Substitutions in a minibinder for an XRE family transcriptional regulator

The target is an XRE family transcriptional regulator from the Microgenomates group.

Target sequence, possibly one domain of the protein: MPFFSDNIANYITGPLTNLENPDKVKAFYIKLAALAKQLGHEPFWAFLSGTDPIKNPKVSAQEVYRRDTEQIAKSDLMIAYVGENSIGTGEEIEYAKSINLPVIIMYEKGDVVSRMLKGNPAVKKEIIFETEDDAVNQLTDYLSSLRHPQ

Starting binder sequence: MKMSEKKRERLIQQYKDLKEFLLEFTELKKNTKDKEDRKDYSEVVKDILELMIFILIELIESQ

Predicted complex (target, then binder):
């Protein structure tokens, strides 16, 4: 009964602006959140935090920062797509380091990812994937290997 | 286990956001001619609906 046995909070994040294929990237984040929920985790997804400037134009930059860092601080794990560059994602990973939050980074095979990011000590796992199905399989293996909180 | 008011408000907001995405991806699926993209959008719609159901169950069970 995975839906009733685990409260491991996953903060799912990645680039949200200036994307080549924003609908496909959002679909990928939704797929990751659905997977986390199916495995009994509690997903929080940055793209649904009310920071979309079109949907939430009244939310100040200060409030966005506060909401996102508060949610990160309440999480047990960060899952970060880093296949496209994002200053914001890099800032979130560094914040995760400052609070000893483990980070999984995910990117496509062949992508060039900054060594500053890959060398960040918060990064505990790199998932390099060829397809979204491959990404899901590798993330499933990792999330399933985590011990339940005791 | 009782749900805090803050968590309830967060779940409600997530449900509203997912509903907006549901409408967006349903429209994309309807308007897309590419067979591969239509399949991808159908899968996303399914994932969104599943997440919305999970949220509703949590909200109902917390009453």
């Amino acid at each position: 009964m995975p839906f009733f046995s685990d409260n491991i909070a996953n903060y799912i994040t990645g680039p949200l602006t200036n994307l080549e294929n924003p609908d496909k990237v959002k679909a990928f984040y939704i797929k990751l959140a659905a997977l986390a929920k199916q495995l009994g985790h509690e997903p929080f997804w940055a793209f649904l935090s009310g920071t979309d400037p079109i949907k939430n134009p009244k939310v100040s930059a200060q409030e966005v920062y506060r909401r996102d860092t508060e949610q990160i601080a309440k999480s047990d794990l960060m899952i970060a797509y880093v296949g496209e560059n994002s200053i914001g994602t890099g800032e979130e990973i560094e914040y995760a380091k400052s609070i000893n939050l483990p980070v999984i980074i995910m990117y496509e095979k062949g992508d060039v990812v900054s060594r500053m990011l890959k060398g960040n000590p918060a990064v505990k796992k790199e998932i390099i994937f060829e397809t979204e199905d491959d990404a899901v399989n590798q993330l499933t293996d990792y999330l399933s290997s985590l011990r339940h909180p005791q | 286990m009782k749900m805090s008011e803050k968590k309830r408000e967060r779940l409600i907001q997530q449900y509203k956001d997912l509903k907006e995405f549901l409408l967006e991806f349903t429209e994309l699926k309807k308007n897309t001619k590419d067979k591969e993209d239509r399949k991808d959008y159908s899968e996303v719609v399914k994932d969104i609906l599943e997440l919305m159901i999970f949220i509703l169950i949590e909200l109902i069970e917390s009453q």

All structures and outcomes described here are model predictions, and none comes from an experiment.

1. What happens on changing Q to V at position 14, in the binder's first helix? Predicted binding is sharply reduced relative to the parent, meaning the best design so far, here the starting one. Q14 rests against target W45, whereas the mutant cannot be placed on the target with confidence. A short, branched valine may lack the reach and polar tip that suit this site.

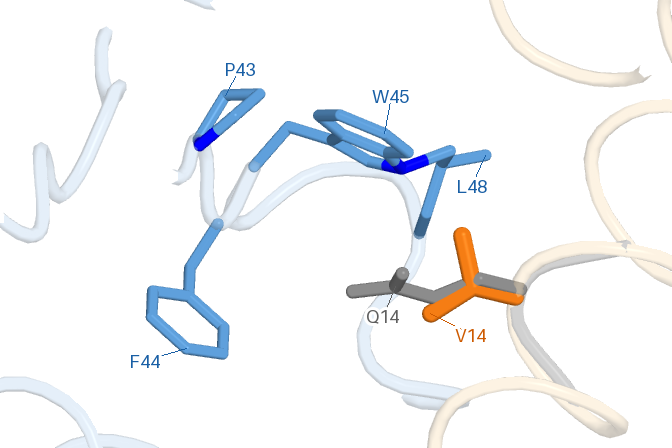
Q to V at position 14, overlaid on the parent's pose near target P43, F44, W45 and L48, with the old side chain gray, the new one orange and target residues blue. Only one of the repeated predictions is pictured each time, with dashes for its possible hydrogen bonds; the discussion ignores those that don't recur across predictions.

2. How does F to H at position 54, in the second helix, fare? It reduces predicted binding. Both rings lie against target K37, but the mutant loses the salt bridge from binder R10 to target E42. The more polar histidine may be a poorer partner for the hydrocarbon stem of the lysine.

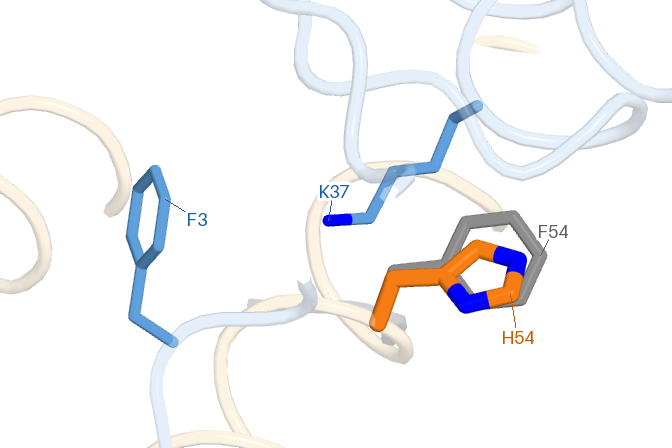
F to H at position 54, with target F3 and K37.

3. What about F to Y at position 21, in the first helix? Predicted binding is essentially unchanged, so the parent stays. Like phenylalanine, tyrosine touches target F47 and L48, but it trades I30 for K26 and K55. The site seems to accept either aromatic ring, perhaps because the added hydroxyl can sit among the lysines.

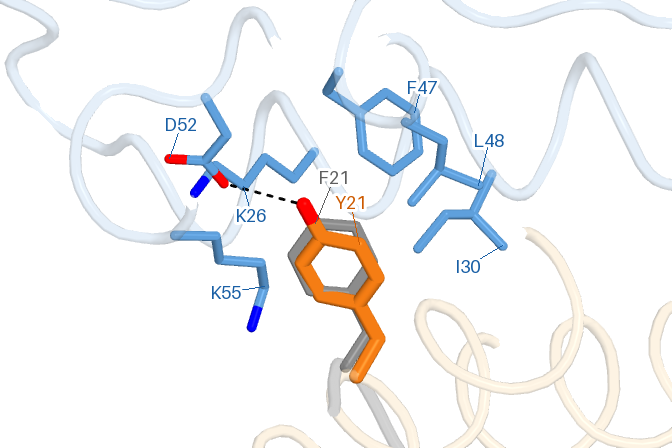
F to Y at position 21, with target K26, I30, F47, L48, D52 and K55.

4. What follows from F to E at position 54? Predicted binding is reduced. Glutamate lies against target K37, as the ring did, without forming a salt bridge. Binder F25 picks up target K26 and I30, while binder E50 no longer packs against target Q38. As with histidine, a polar group appears to be a poor exchange for nonpolar surface.

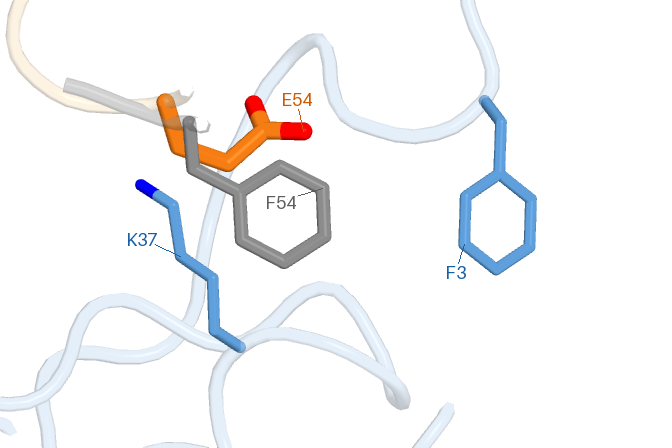
F to E at position 54, with target F3 and K37.

5. What is the effect of F to G at position 25, in the first helix? The mutant has reduced predicted binding. F25 covers target D23 and A27, and glycine holds no lasting contact. Binder F21 also slips off target F47 and L48, and binder I48 off target I30. The ring probably supports the packing around it, and glycine may loosen the helix too.

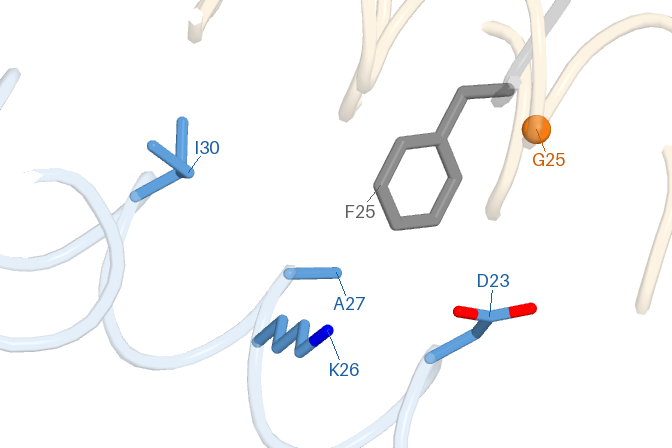
F to G at position 25, with target D23, K26, A27 and I30.

6. How does the binder respond to Q to F at position 14? Predicted binding is greatly reduced, although phenylalanine keeps target W45 and adds P43 and L48. Nearby, binder F21 shifts from target L48 to W45. More contact is not necessarily a better fit: since both valine and phenylalanine do badly, this site may favor a slender side chain with a polar end.

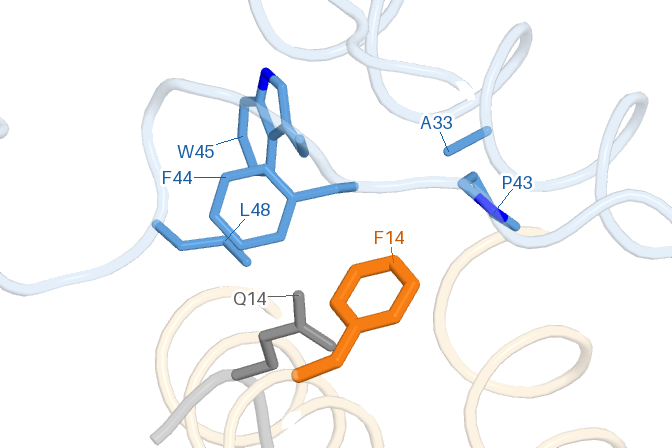
Q to F at position 14, with target A33, P43, F44, W45 and L48.

7. What does F to L at position 54 do? Predicted binding is improved, and this mutant becomes the parent. Leucine keeps the contact with target K37 and adds Q38, while binder D47 gains a salt bridge to target K31. Nonpolar but more flexible than a ring, leucine may fit more closely along the stems of these helical target residues.

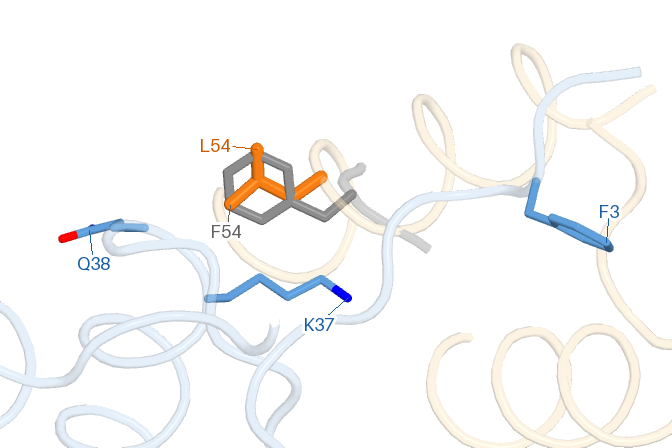
F to L at position 54, with target F3, K37 and Q38.

8. What comes of L to D at position 11, in the first helix? This substitution reduces predicted binding. L11 only grazes target K37 and E42, but aspartate puts a negative charge beside E42, where repulsion is likely. Binder K7 gains a salt bridge to E42 yet comes close to the like-charged K37, and binder E20 loses its bridge to target K55.

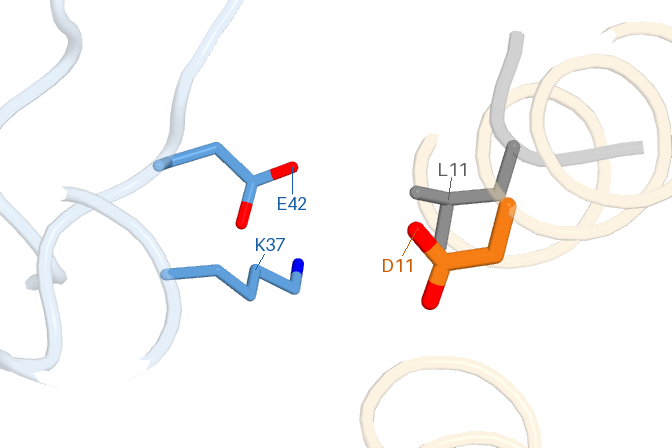
L to D at position 11, with target K37 and E42.

9. What happens with E to N at position 50, in the second helix? Predicted binding is about the same, and the parent is kept. E50 packs against target Q38 and hydrogen bonds to it, while the shorter asparagine has no persistent partner. That bond evidently adds little, perhaps because water can replace it.

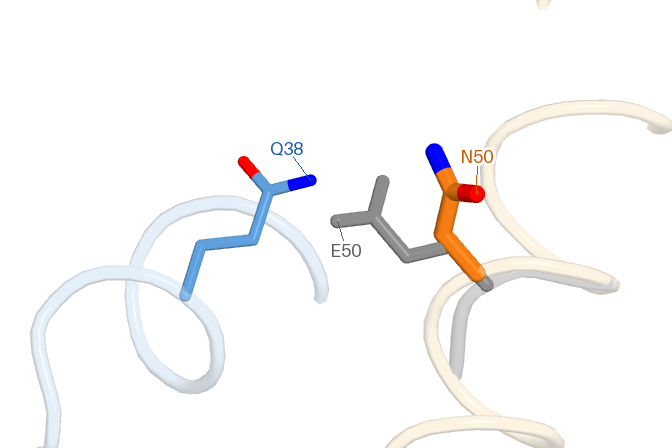
E to N at position 50, with target Q38.

10. And E to L at position 58, near the end of the second helix? Predicted binding is strongly reduced. E58 forms a salt bridge with target K37, despite lying near the negative E42, and the mutant yields no reliable binding pose. Leucine cannot pair with the lysine's charge, which suggests that this bridge helps anchor the helix.

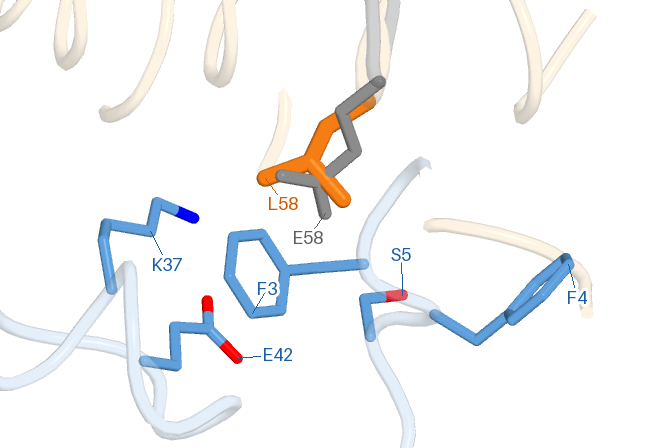
E to L at position 58, with target F3, F4, S5, K37 and E42.

11. How does I to Q at position 48, in the second helix, turn out? Predicted binding is reduced by a wide margin. Isoleucine sits against target I30, which glutamine hardly reaches, and binder F21 loses target F47. A polar amide probably disrupts this hydrophobic cluster.

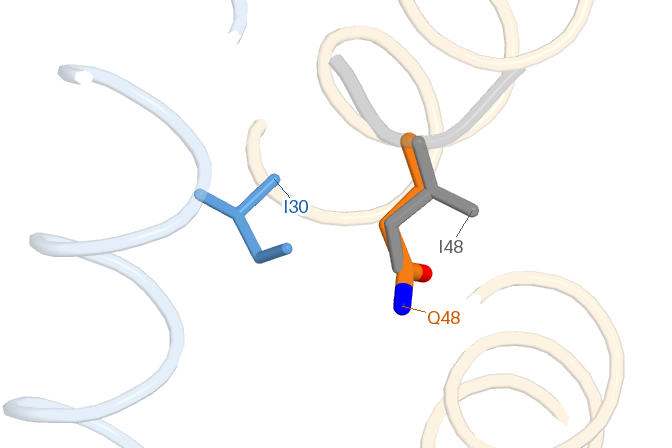
I to Q at position 48, with target I30.

12. What is the result of L to V at position 54? The mutant's predicted binding is much reduced. Valine retains target K37 but loses Q38. Binder R10 also comes off target F44, and binder D47 loses its bridge to target K31. Being nonpolar is apparently not enough here, as valine is shorter than leucine and less suited to a helix.

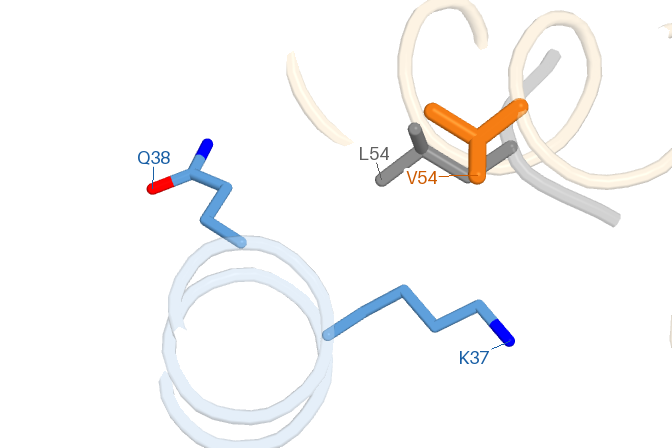
L to V at position 54, with target K37 and Q38.

13. What about V to T at position 44, in the second helix? Predicted binding is improved, making this the new parent. Valine touches target A27 and I30, whereas the similarly shaped threonine touches only A27 in this mutant. Binder F25 also leaves target D23. These contacts do not explain the gain.

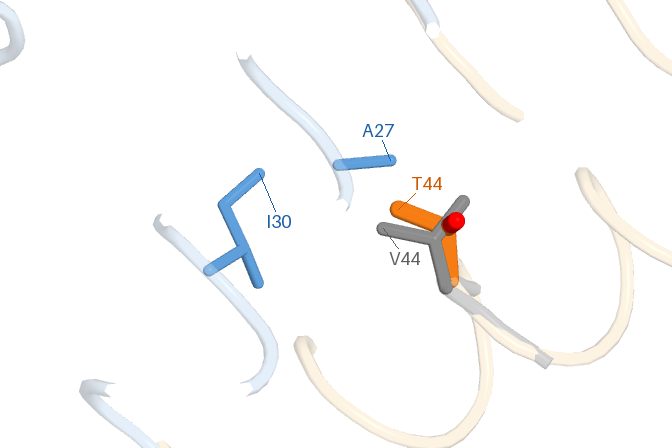
V to T at position 44, with target A27 and I30.

14. What follows from D to Y at position 40, in the second helix? It improves predicted binding, and the substitution is carried forward. Aspartate has no stable target contact. Tyrosine packs against target K24, A27 and E132, and hydrogen bonds to E132 and the backbone of K24. Binder D37 and Y41 also engage K24, although binder D47 loses its bridge to target K31. The long ring seems to reach a patch that aspartate leaves unused.

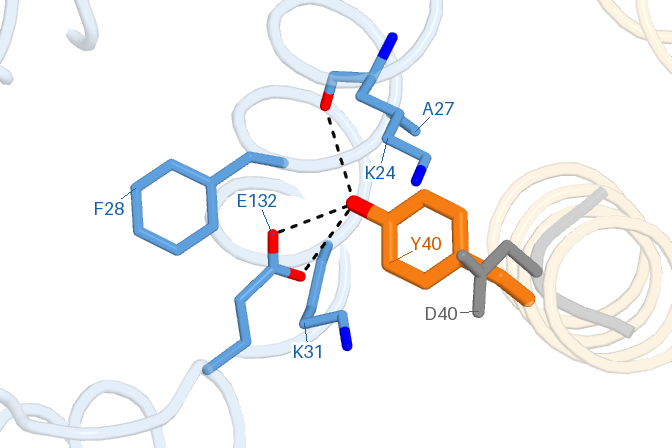
D to Y at position 40, with target K24, A27, F28, K31 and E132.

15. What does Y to F at position 40 do? Predicted binding is reduced. Phenylalanine packs against the same target residues, K24, A27 and E132, but makes no hydrogen bonds to them. The return of the bridge from binder D47 to target K31 does not compensate. Because the substitution removes only the hydroxyl, that group probably contributes to tyrosine's advantage.

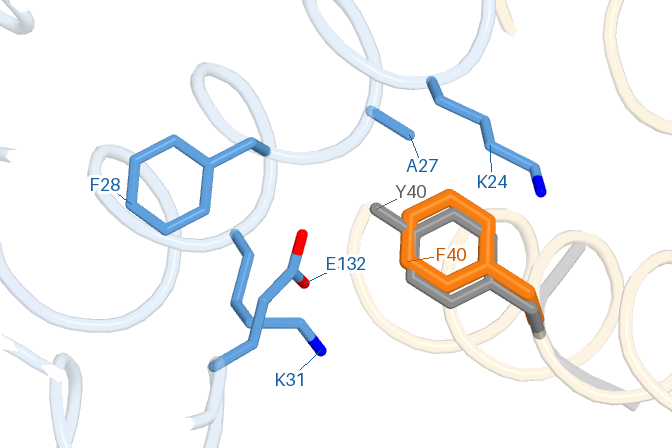
Y to F at position 40, with target K24, A27, F28, K31 and E132.

16. How does L to K at position 18, in the first helix, fare? Predicted binding is severely reduced. L18 nestles against target W45 and L48, while the model finds no convincing placement for the mutant. Burying a charge against this greasy surface is likely to be costly.

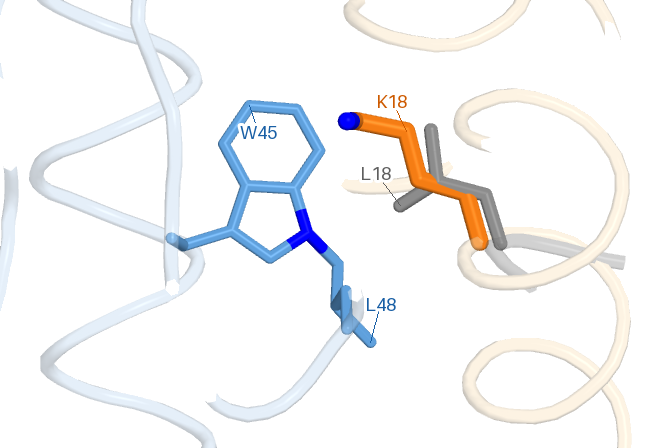
L to K at position 18, overlaid on the parent's pose, with target W45 and L48.

17. What is the effect of E to Q at position 24, in the first helix? Predicted binding is practically unchanged, and the parent stands. E24 forms a salt bridge with target K55 but lies near the negative D23, and neutral glutamine engages neither. The lost attraction and the relieved repulsion may roughly cancel.

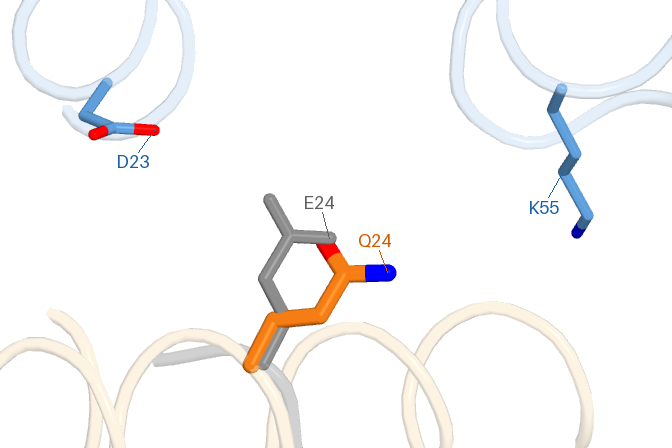
E to Q at position 24, with target D23 and K55.

The best design overall combines F to L at position 54, V to T at position 44 and D to Y at position 40. Its predicted binding is greatly improved over the starting design, and its interface is modelled with confidence.

Final binder sequence: MKMSEKKRERLIQQYKDLKEFLLEFTELKKNTKDKEDRKYYSETVKDILELMILILIELIESQ

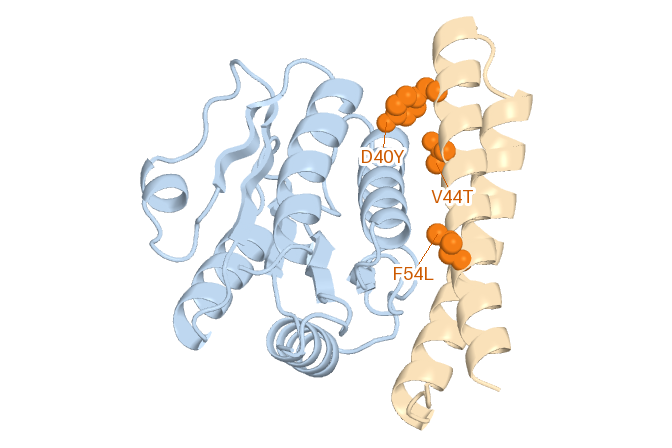
The whole final complex, with the target pale blue, the binder pale orange and the side chains that differ from the start as orange spheres.

What does this target want from a binder? The predictions favor a hydrophobic center: leucine at binder position 18 against target W45 and L48, phenylalanine or tyrosine at 21 against F47 and L48, phenylalanine at 25 over A27, and isoleucine at 48 against I30. Binder L51 also packs against target A33, A34, K37 and W45, though its role is untested.

Around that center, they favor precisely placed polar groups. In the final model, binder Q14 lies on target W45 and hydrogen bonds to the backbone of P43, binder Y40 bonds to target E132 and the K24 backbone, and binder E58 pairs with target K37. Leucine is the best residue tried at 54, along target K37 and Q38, and threonine is preferred to valine at 44 for reasons that remain unclear. Binder positions 24 and 50 tolerate neutral amides.

The predictions argue against charge or polarity at binder positions 18 and 48, glycine at 25, valine or phenylalanine at 14, and polar or short side chains at 54. They also disfavor removing the hydroxyl at 40 or the acid at 58, and placing an acid at 11, beside target E42.